Designing a minibinder against a bacterial monooxygenase

The surface covered by the binder was mostly helical, with loops along its edge, and mixed small nonpolar side chains with charged and polar ones. It belonged to an antibiotic biosynthesis monooxygenase from Diaphorobacter aerolatus, and the binder was a helical protein of 81 residues. All structures and binding outcomes here were computed predictions, not assay results.

Target sequence: MPAASPQFVVSQDAKRAHSATTVLVQFQVRTESREAFAKLMQSVKLNLPQVPGCLEASVFISEGQPLRYVLVEQWESAARHAAHVRALQDSGEWRAIEQHLDGAPTVEYLLEQ

Starting binder sequence: NLTNSQKLRNLFIYAKLDFGEFAYHKEAGDKKKAERDKRYFLKTFKQFKKLFKKMKKEGEVEEGDKERLEELKKFLKIVLQ

A model of the two together, with the target as the first chain:
Amino acid sequence: MPAASPQFVVSQDAKRAHSATTVLVQFQVRTESREAFAKLMQSVKLNLPQVPGCLEASVFISEGQPLRYVLVEQWESAARHAAHVRALQDSGEWRAIEQHLDGAPTVEYLLEQ
Amino acid sequence: NLTNSQKLRNLFIYAKLDFGEFAYHKEAGDKKKAERDKRYFLKTFKQFKKLFKKMKKEGEVEEGDKERLEELKKFLKIVLQ
Repeated sequence: MPAASPQFVVSQDAKRAHSATTVLVQFQVRTESREAFAKLMQSVKLNLPQVPGCLEASVFISEGQPLRYVLVEQWESAARHAAHVRALQDSGEWRAIEQHLDGAPTVEYLLEQ
Repeated sequence: NLTNSQKLRNLFIYAKLDFGEFAYHKEAGDKKKAERDKRYFLKTFKQFKKLFKKMKKEGEVEEGDKERLEELKKFLKIVLQ
């Protein structure tokens, strides 16, 4: 196969990075952080829709596991969500979230079928 | 509570992303999204400059912050073309 083929296929990942996306974020909260994390999530509920490129955000707890949070977020692009996470990491706010958790948070980008 | 330095770095992260999205959509021919991202950039850069000026008066500006300002000024010239 010619390594120098002039045909360059644009990556689907590049196109998806710039397209509207749904983001699923999950937190498993330590028992001793129950109240602190609830307050944190109320602040996130108010502030997240103000972040550039965030279209909507909903915060849920599992009915059967009230220390398990699920956030369903709509973003103008995955790149905008990634910038938000990068800002939280740079400011130390992401680590502050992690300190309340039993394990790492999960972040999943979803494709609408 | 974020420090002014942390807020300024956050504004830089957002402004740089705003420019990146503008450039992508302009090249892709998506005029509506390019115009949206230009508006985002202009708003975010205005906020960055305001905070930078405040920090300069208070002696809080670091060398890296000056470099970030110069980079955003270059982006400004491009979005205004």

The binder's first helix lay along the target helix running from A79 to E93 and reached toward target H18, while its second helix faced target E76 and R80. Each design was made from, and compared with, the best one so far, called the reference. All mutations were in the binder.

Once F12Y, D18A and H25F were adopted, the binder was predicted to bind far more loosely. Binder D18 had formed a salt bridge with target R80, H25 had only grazed target H18, and F12 had no lasting contact. The variant could not be placed reliably. Losing the salt bridge was the obvious suspect, although this design could not separate the mutations.

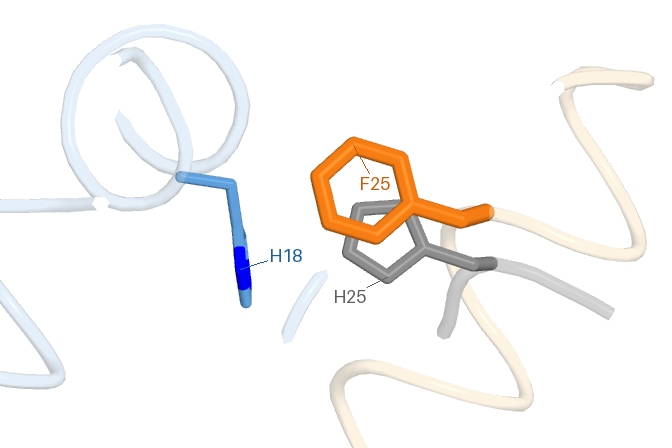
H25F beside target H18, with the old side chain gray, the new one orange and target residues blue. The close-ups each come from a single predicted structure, whose polar contacts are dashed; the discussion ignores those that don't recur across predictions.

Given D18A alone, the model expected greatly diminished binding. Alanine could not replace the carboxylate that had paired with target R80, and no dependable complex emerged. This mutation was enough to account for the previous result.

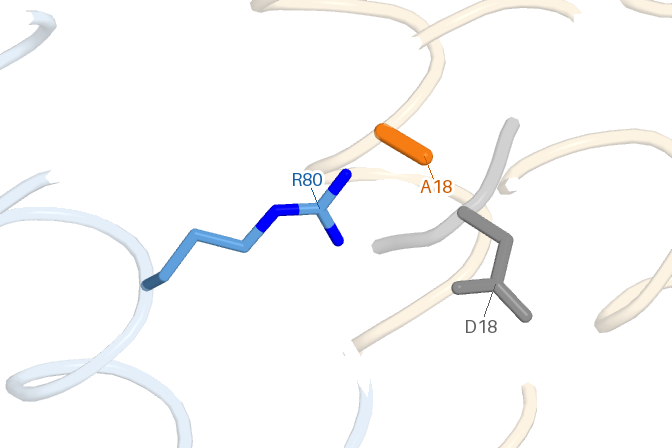
D18A beside target R80.

With L2M and D37G, predicted binding got much worse. Binder L2, in the N-terminal loop, had rested on target S91 and E93, while D37 in the second helix had also formed a salt bridge with target R80. The variant's position was uncertain. Glycine removed that charge and tends to loosen helices, but the methionine may have contributed too.

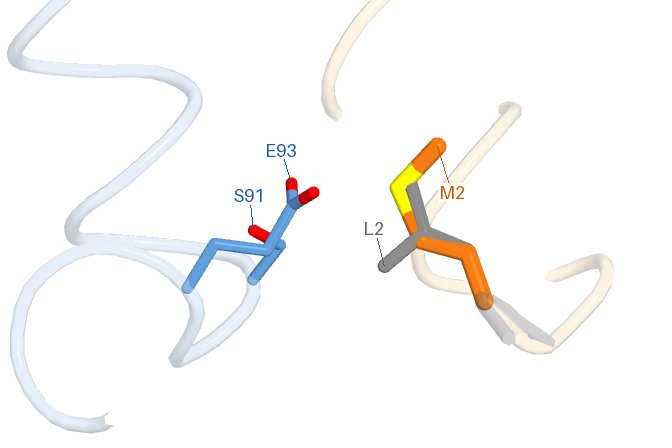
L2M near target S91 and E93, with the variant laid onto the reference pose.

Once N10Y and D37N were in place, the modelled binding was far looser. Binder N10 had sat against target A87 in the helix-to-helix contact, where a tyrosine might be cramped. Asparagine at 37 kept the size of aspartate without its charge for target R80. Lacking a trustworthy complex, neither explanation could be checked.

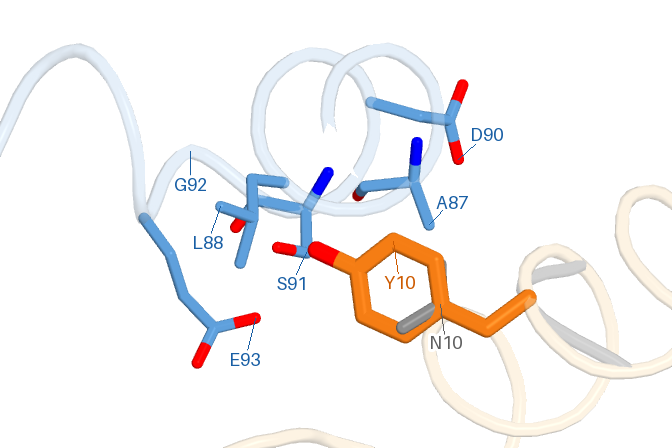
N10Y among target A87, D90, S91 and E93, with the variant laid onto the reference pose.

Given L2Y, the expected binding was sharply diminished, with no convincing placement of the binder. The leucine's contact with target S91 and E93 looked peripheral, yet a larger, more rigid aromatic side chain apparently could not stand in for it.

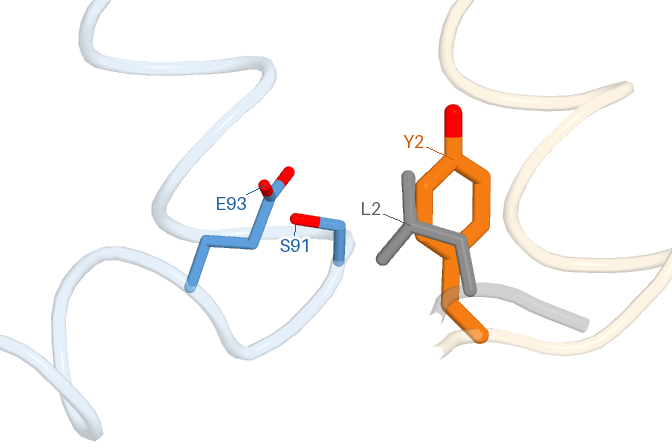
L2Y beside target S91 and E93.

For R9P, I13L and L17K together, predicted binding got much worse. These positions lined one face of the binder's first helix: R9 had paired with target D90, I13 had lain across target A83, R86, A87 and D90, and L17 had touched target A79, R80 and A83. The model settled on no clear arrangement. Proline could have distorted the helix while removing a salt bridge, and lysine would have brought positive charge near target R80.

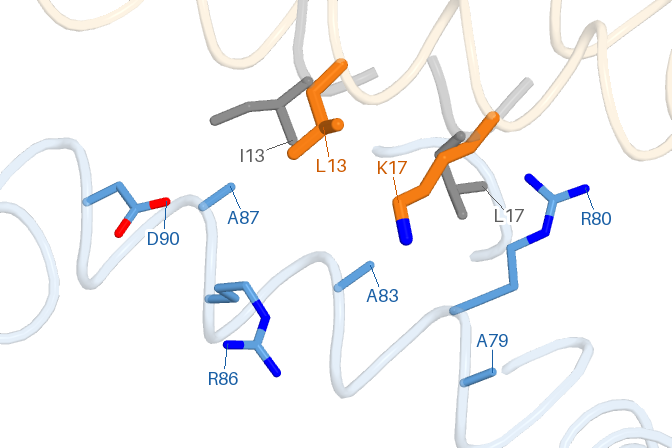
L17K and I13L against target A79, R80, A83, R86, A87 and D90.

Once L17P and E21N were adopted, the binder was predicted to hold far more loosely, and its docking became unreliable. Proline, which lacks the backbone NH needed within a helix, replaced the leucine facing target A79, R80 and A83. Shortening binder E21 may also have cost its hydrogen bond to target H18.

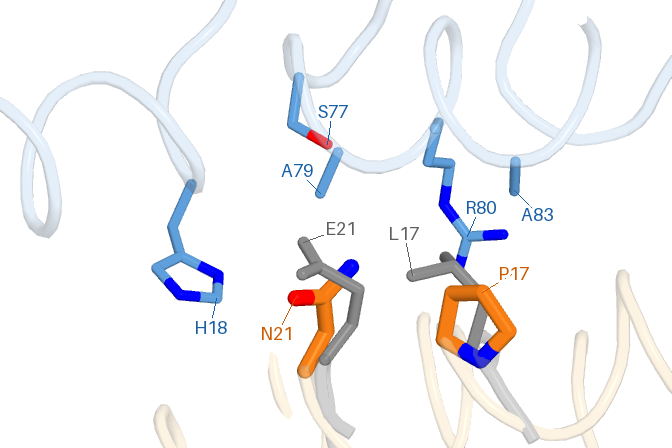
E21N and L17P near target H18, S77, A79, R80 and A83, with the variant laid onto the reference pose.

Given N10H, I13M and L17Y, the model expected greatly diminished binding and found no secure fit. The original residues had all packed against the target's alanine-rich stretch of A79, A83 and A87. Alanines let helices approach closely, so two rings and a longer side chain may together have held them apart.

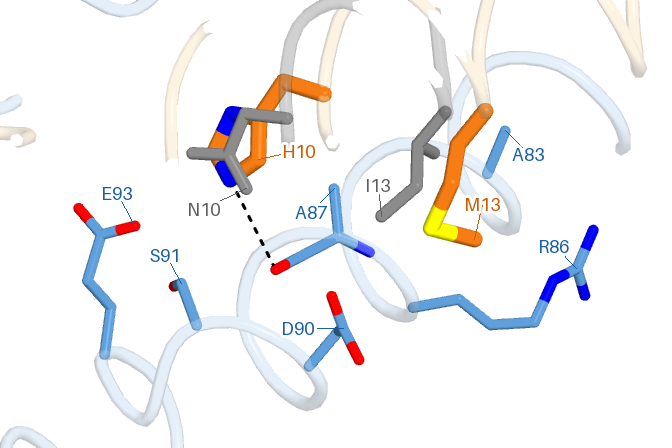
N10H and I13M facing target A83, R86, A87 and D90.

With L2M on its own, predicted binding got worse. Methionine still touched target S91 but lost the leucine's contact with E93. Taken with L2Y, this suggested that the compact, branched shape of leucine mattered. The milder loss also implied that D37G had added to the earlier decline.

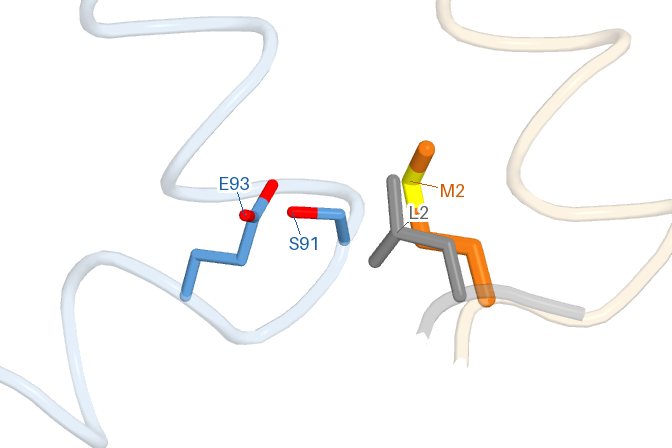
L2M beside target S91 and E93.

Once L2K and R9H were introduced, the computed binding was far looser. Lysine might have been expected to suit target E93, but it gave up the leucine's packing there and on S91. Histidine, shorter than arginine and mostly neutral, was a poor partner for target D90. No reliable structure showed which mattered more.

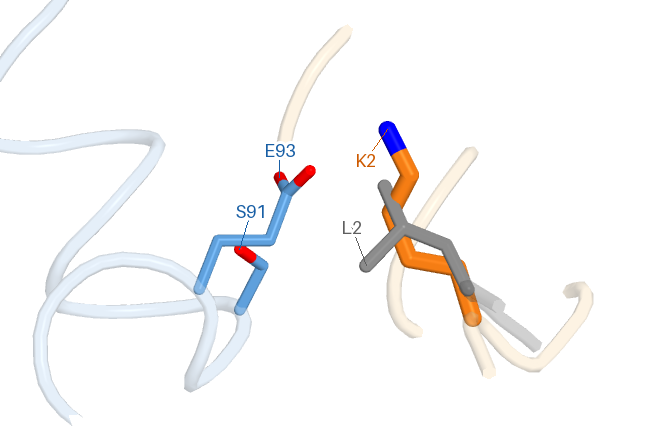
L2K beside target S91 and E93.

Given Q6A, K16S and F75A, the model expected improved binding, and this design became the reference. Binder Q6 had packed on target S91 and hydrogen-bonded to its backbone, whereas alanine kept no steady contact. Positions 16 and 75, in the first and third helices, had no regular contact with the target before or after. The contacts did not explain the gain, but the glutamine's hydrogen bond was evidently dispensable in this combination.

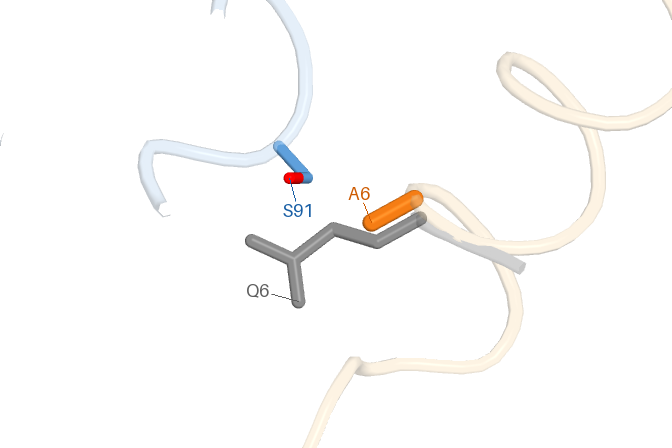
Q6A beside target S91.

With D18A, H25F and E27K, predicted binding got much worse, and the binder could not be positioned with confidence. Binder E27 had been off the interface and H25 had only brushed target H18. The loss of the D18 salt bridge to target R80 was again the likeliest cause.

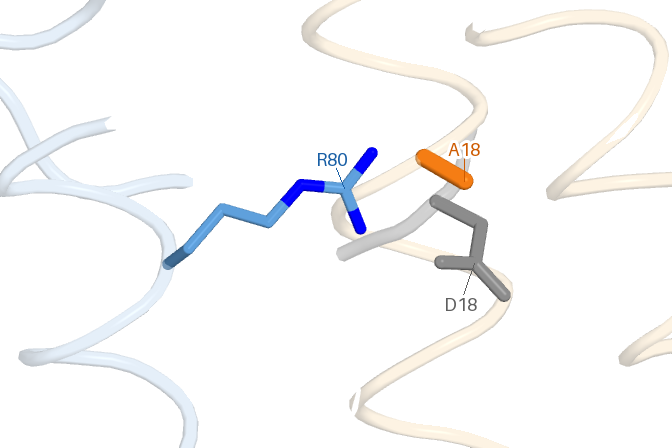
D18A next to target R80.

Once L17A was adopted, the binder was predicted to bind far more tightly, and this became the reference. Leucine had packed on target A79, R80 and A83, while alanine only skimmed A83. Elsewhere, binder E21 now packed on target R80 and H25 hydrogen-bonded to the backbone of target H18, although D37 came near the like-charged target E76. The leucine had probably been a wedge, and trimming it let its neighbours settle while preserving the helix. That fitted the losses with lysine and tyrosine here, though those had come with other mutations.

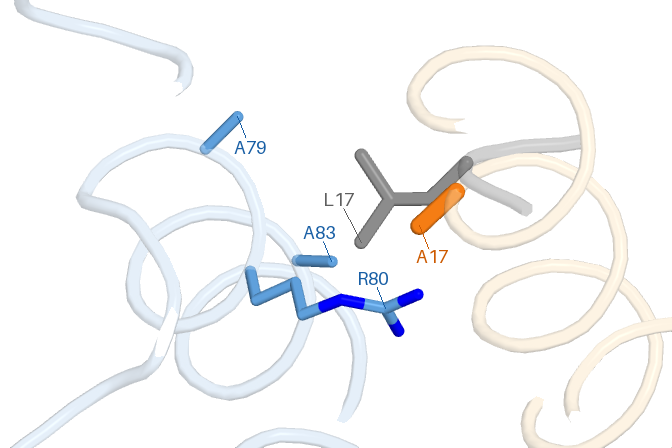
L17A facing target A79, R80 and A83.

Given D18A in this new background, the expected binding was again greatly diminished, with no dependable complex. The improved fit around position 17 did not make up for removing the salt bridge to target R80.

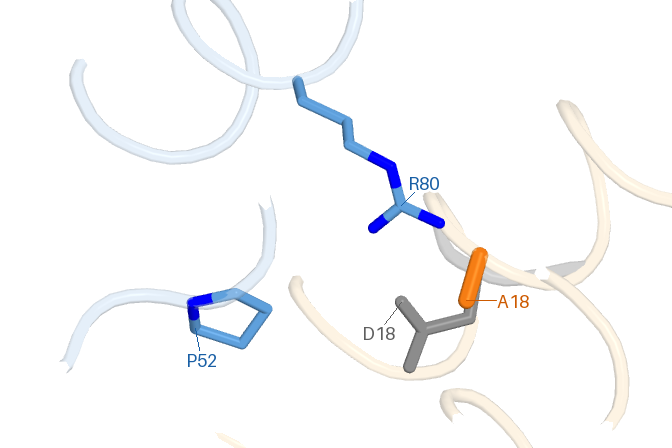
D18A near target P52 and R80, with the variant laid onto the reference pose.

For Y14N, predicted binding got much worse. The binder's tyrosine had packed on target V51, P52, H84 and A87 and hydrogen-bonded to H84, spanning a loop and the main helix. Asparagine only grazed target R80. The second helix suffered too, as binder D37 lost its salt bridge to R80 and Y40 lost contact with target P52. The ring therefore seemed to anchor the whole arrangement.

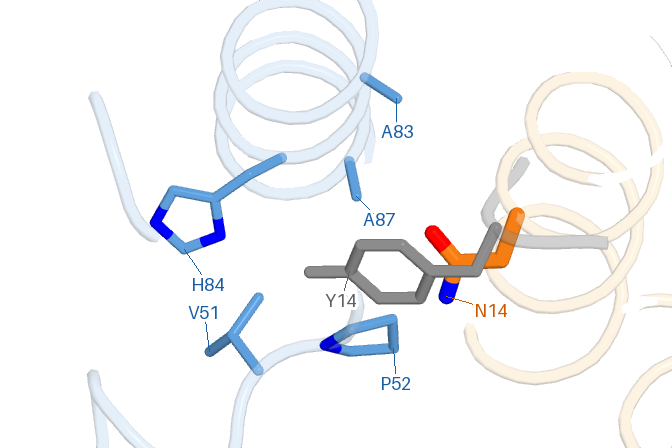
Y14N among target V51, P52, A83, H84 and A87.

Once N10T and E70K were adopted, the modelled binding was tighter, and both were carried into the reference. Threonine packed on target A87 as asparagine had, while position 70 in the third helix stayed off the interface. Binder H25 gained packing on target H18, I13 left target R86, and D37 was no longer close to target E76. A small shift may have eased that repulsion, but neither mutation could be credited alone.

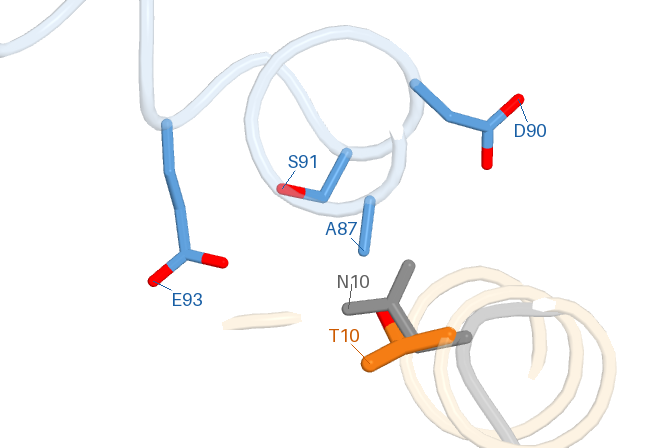
N10T near target A87, D90, S91 and E93.

Given L2M and Y40F, the model expected greatly diminished binding. Binder Y40 had packed on target P52, G53, E76 and R80 and hydrogen-bonded to E76; phenylalanine kept only the R80 contact. Methionine lost hold of target S91 and E93, binder H25 left target H18, and D37 again approached target E76. The tyrosine hydroxyl probably helped position the second helix, although L2M had already been unfavorable by itself.

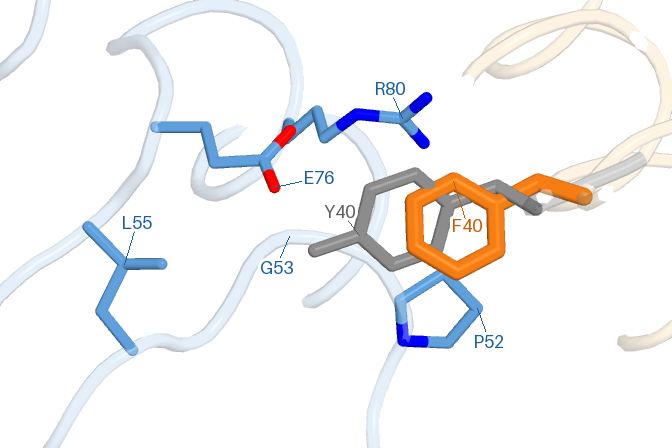
Y40F among target P52, G53, L55, E76 and R80.

With A6P, R9H and Y14L, predicted binding got much worse, and no credible docking remained. Binder A6 had hardly touched target S91, but proline could have disturbed the first helix. Histidine put the salt bridge to target D90 at risk, and leucine lacked both the ring that had met target V51, P52, H84 and A87 and the hydroxyl for hydrogen bonding.

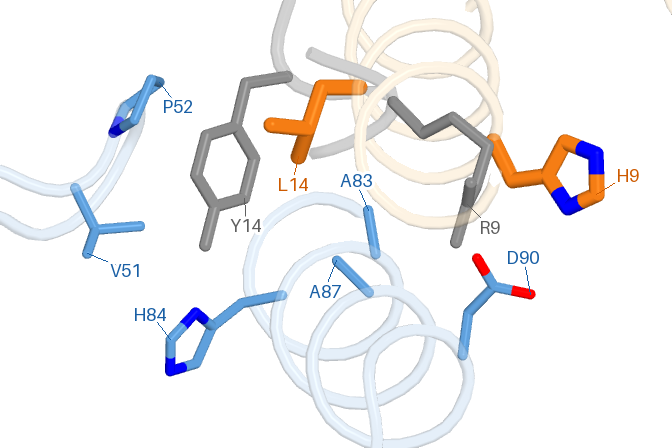
Y14L and R9H near target V51, P52, A83, H84, A87 and D90.

Once R9E, A17I and R36P were adopted, the binder was predicted to bind far more loosely, with its placement unresolved. Glutamate reversed the charge that had paired with target D90, isoleucine restored bulk beside target A83, and proline removed the second helix's salt bridge to target E76. Any of these could have contributed.

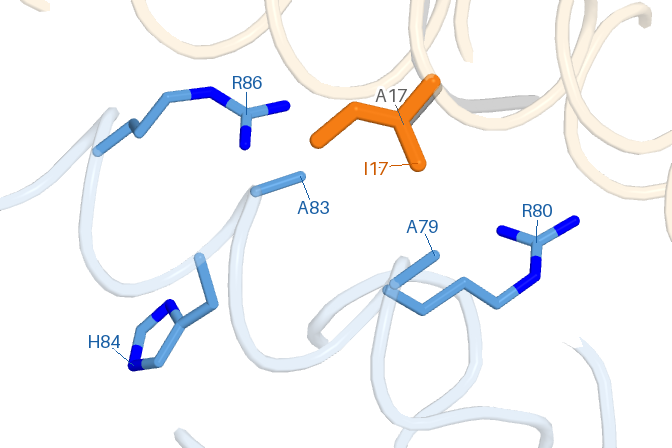
A17I near target A79, R80, A83, H84 and R86, with the variant laid onto the reference pose.

The best design overall carried Q6A, N10T, K16S, L17A, E70K and F75A. Its predicted binding was far better than that of the start, and its interface was modelled with confidence.

Final binder sequence: NLTNSAKLRTLFIYASADFGEFAYHKEAGDKKKAERDKRYFLKTFKQFKKLFKKMKKEGEVEEGDKERLKELKKALKIVLQ

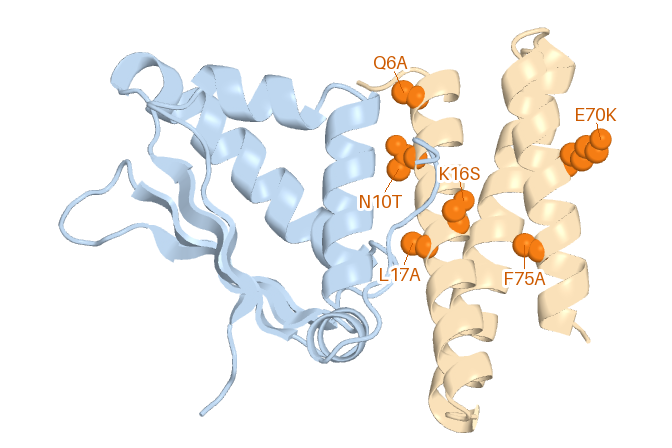
The whole final complex, with the target pale blue, the binder pale orange and side chains that differ from the start as orange spheres.

The predictions favored a binder that lay close against the target's alanine-rich helix, with alanine at 17, a compact residue such as threonine at 10, and isoleucine retained at 13. The clearest requirements were aspartate at 18 for target R80, tyrosine at 14 for target V51, P52, H84 and A87, and leucine at 2 for target S91 and E93. Evidence from combined mutations also favored keeping binder D37 for target R80, R9 for target D90, and R36 and Y40 for target E76, with E21 and H25 engaging target H18. The changes to avoid were those that removed or reversed these charges, shrank the tyrosine at 14 or added bulk at 17, and probably also rings at 10 and prolines in the contacting helices.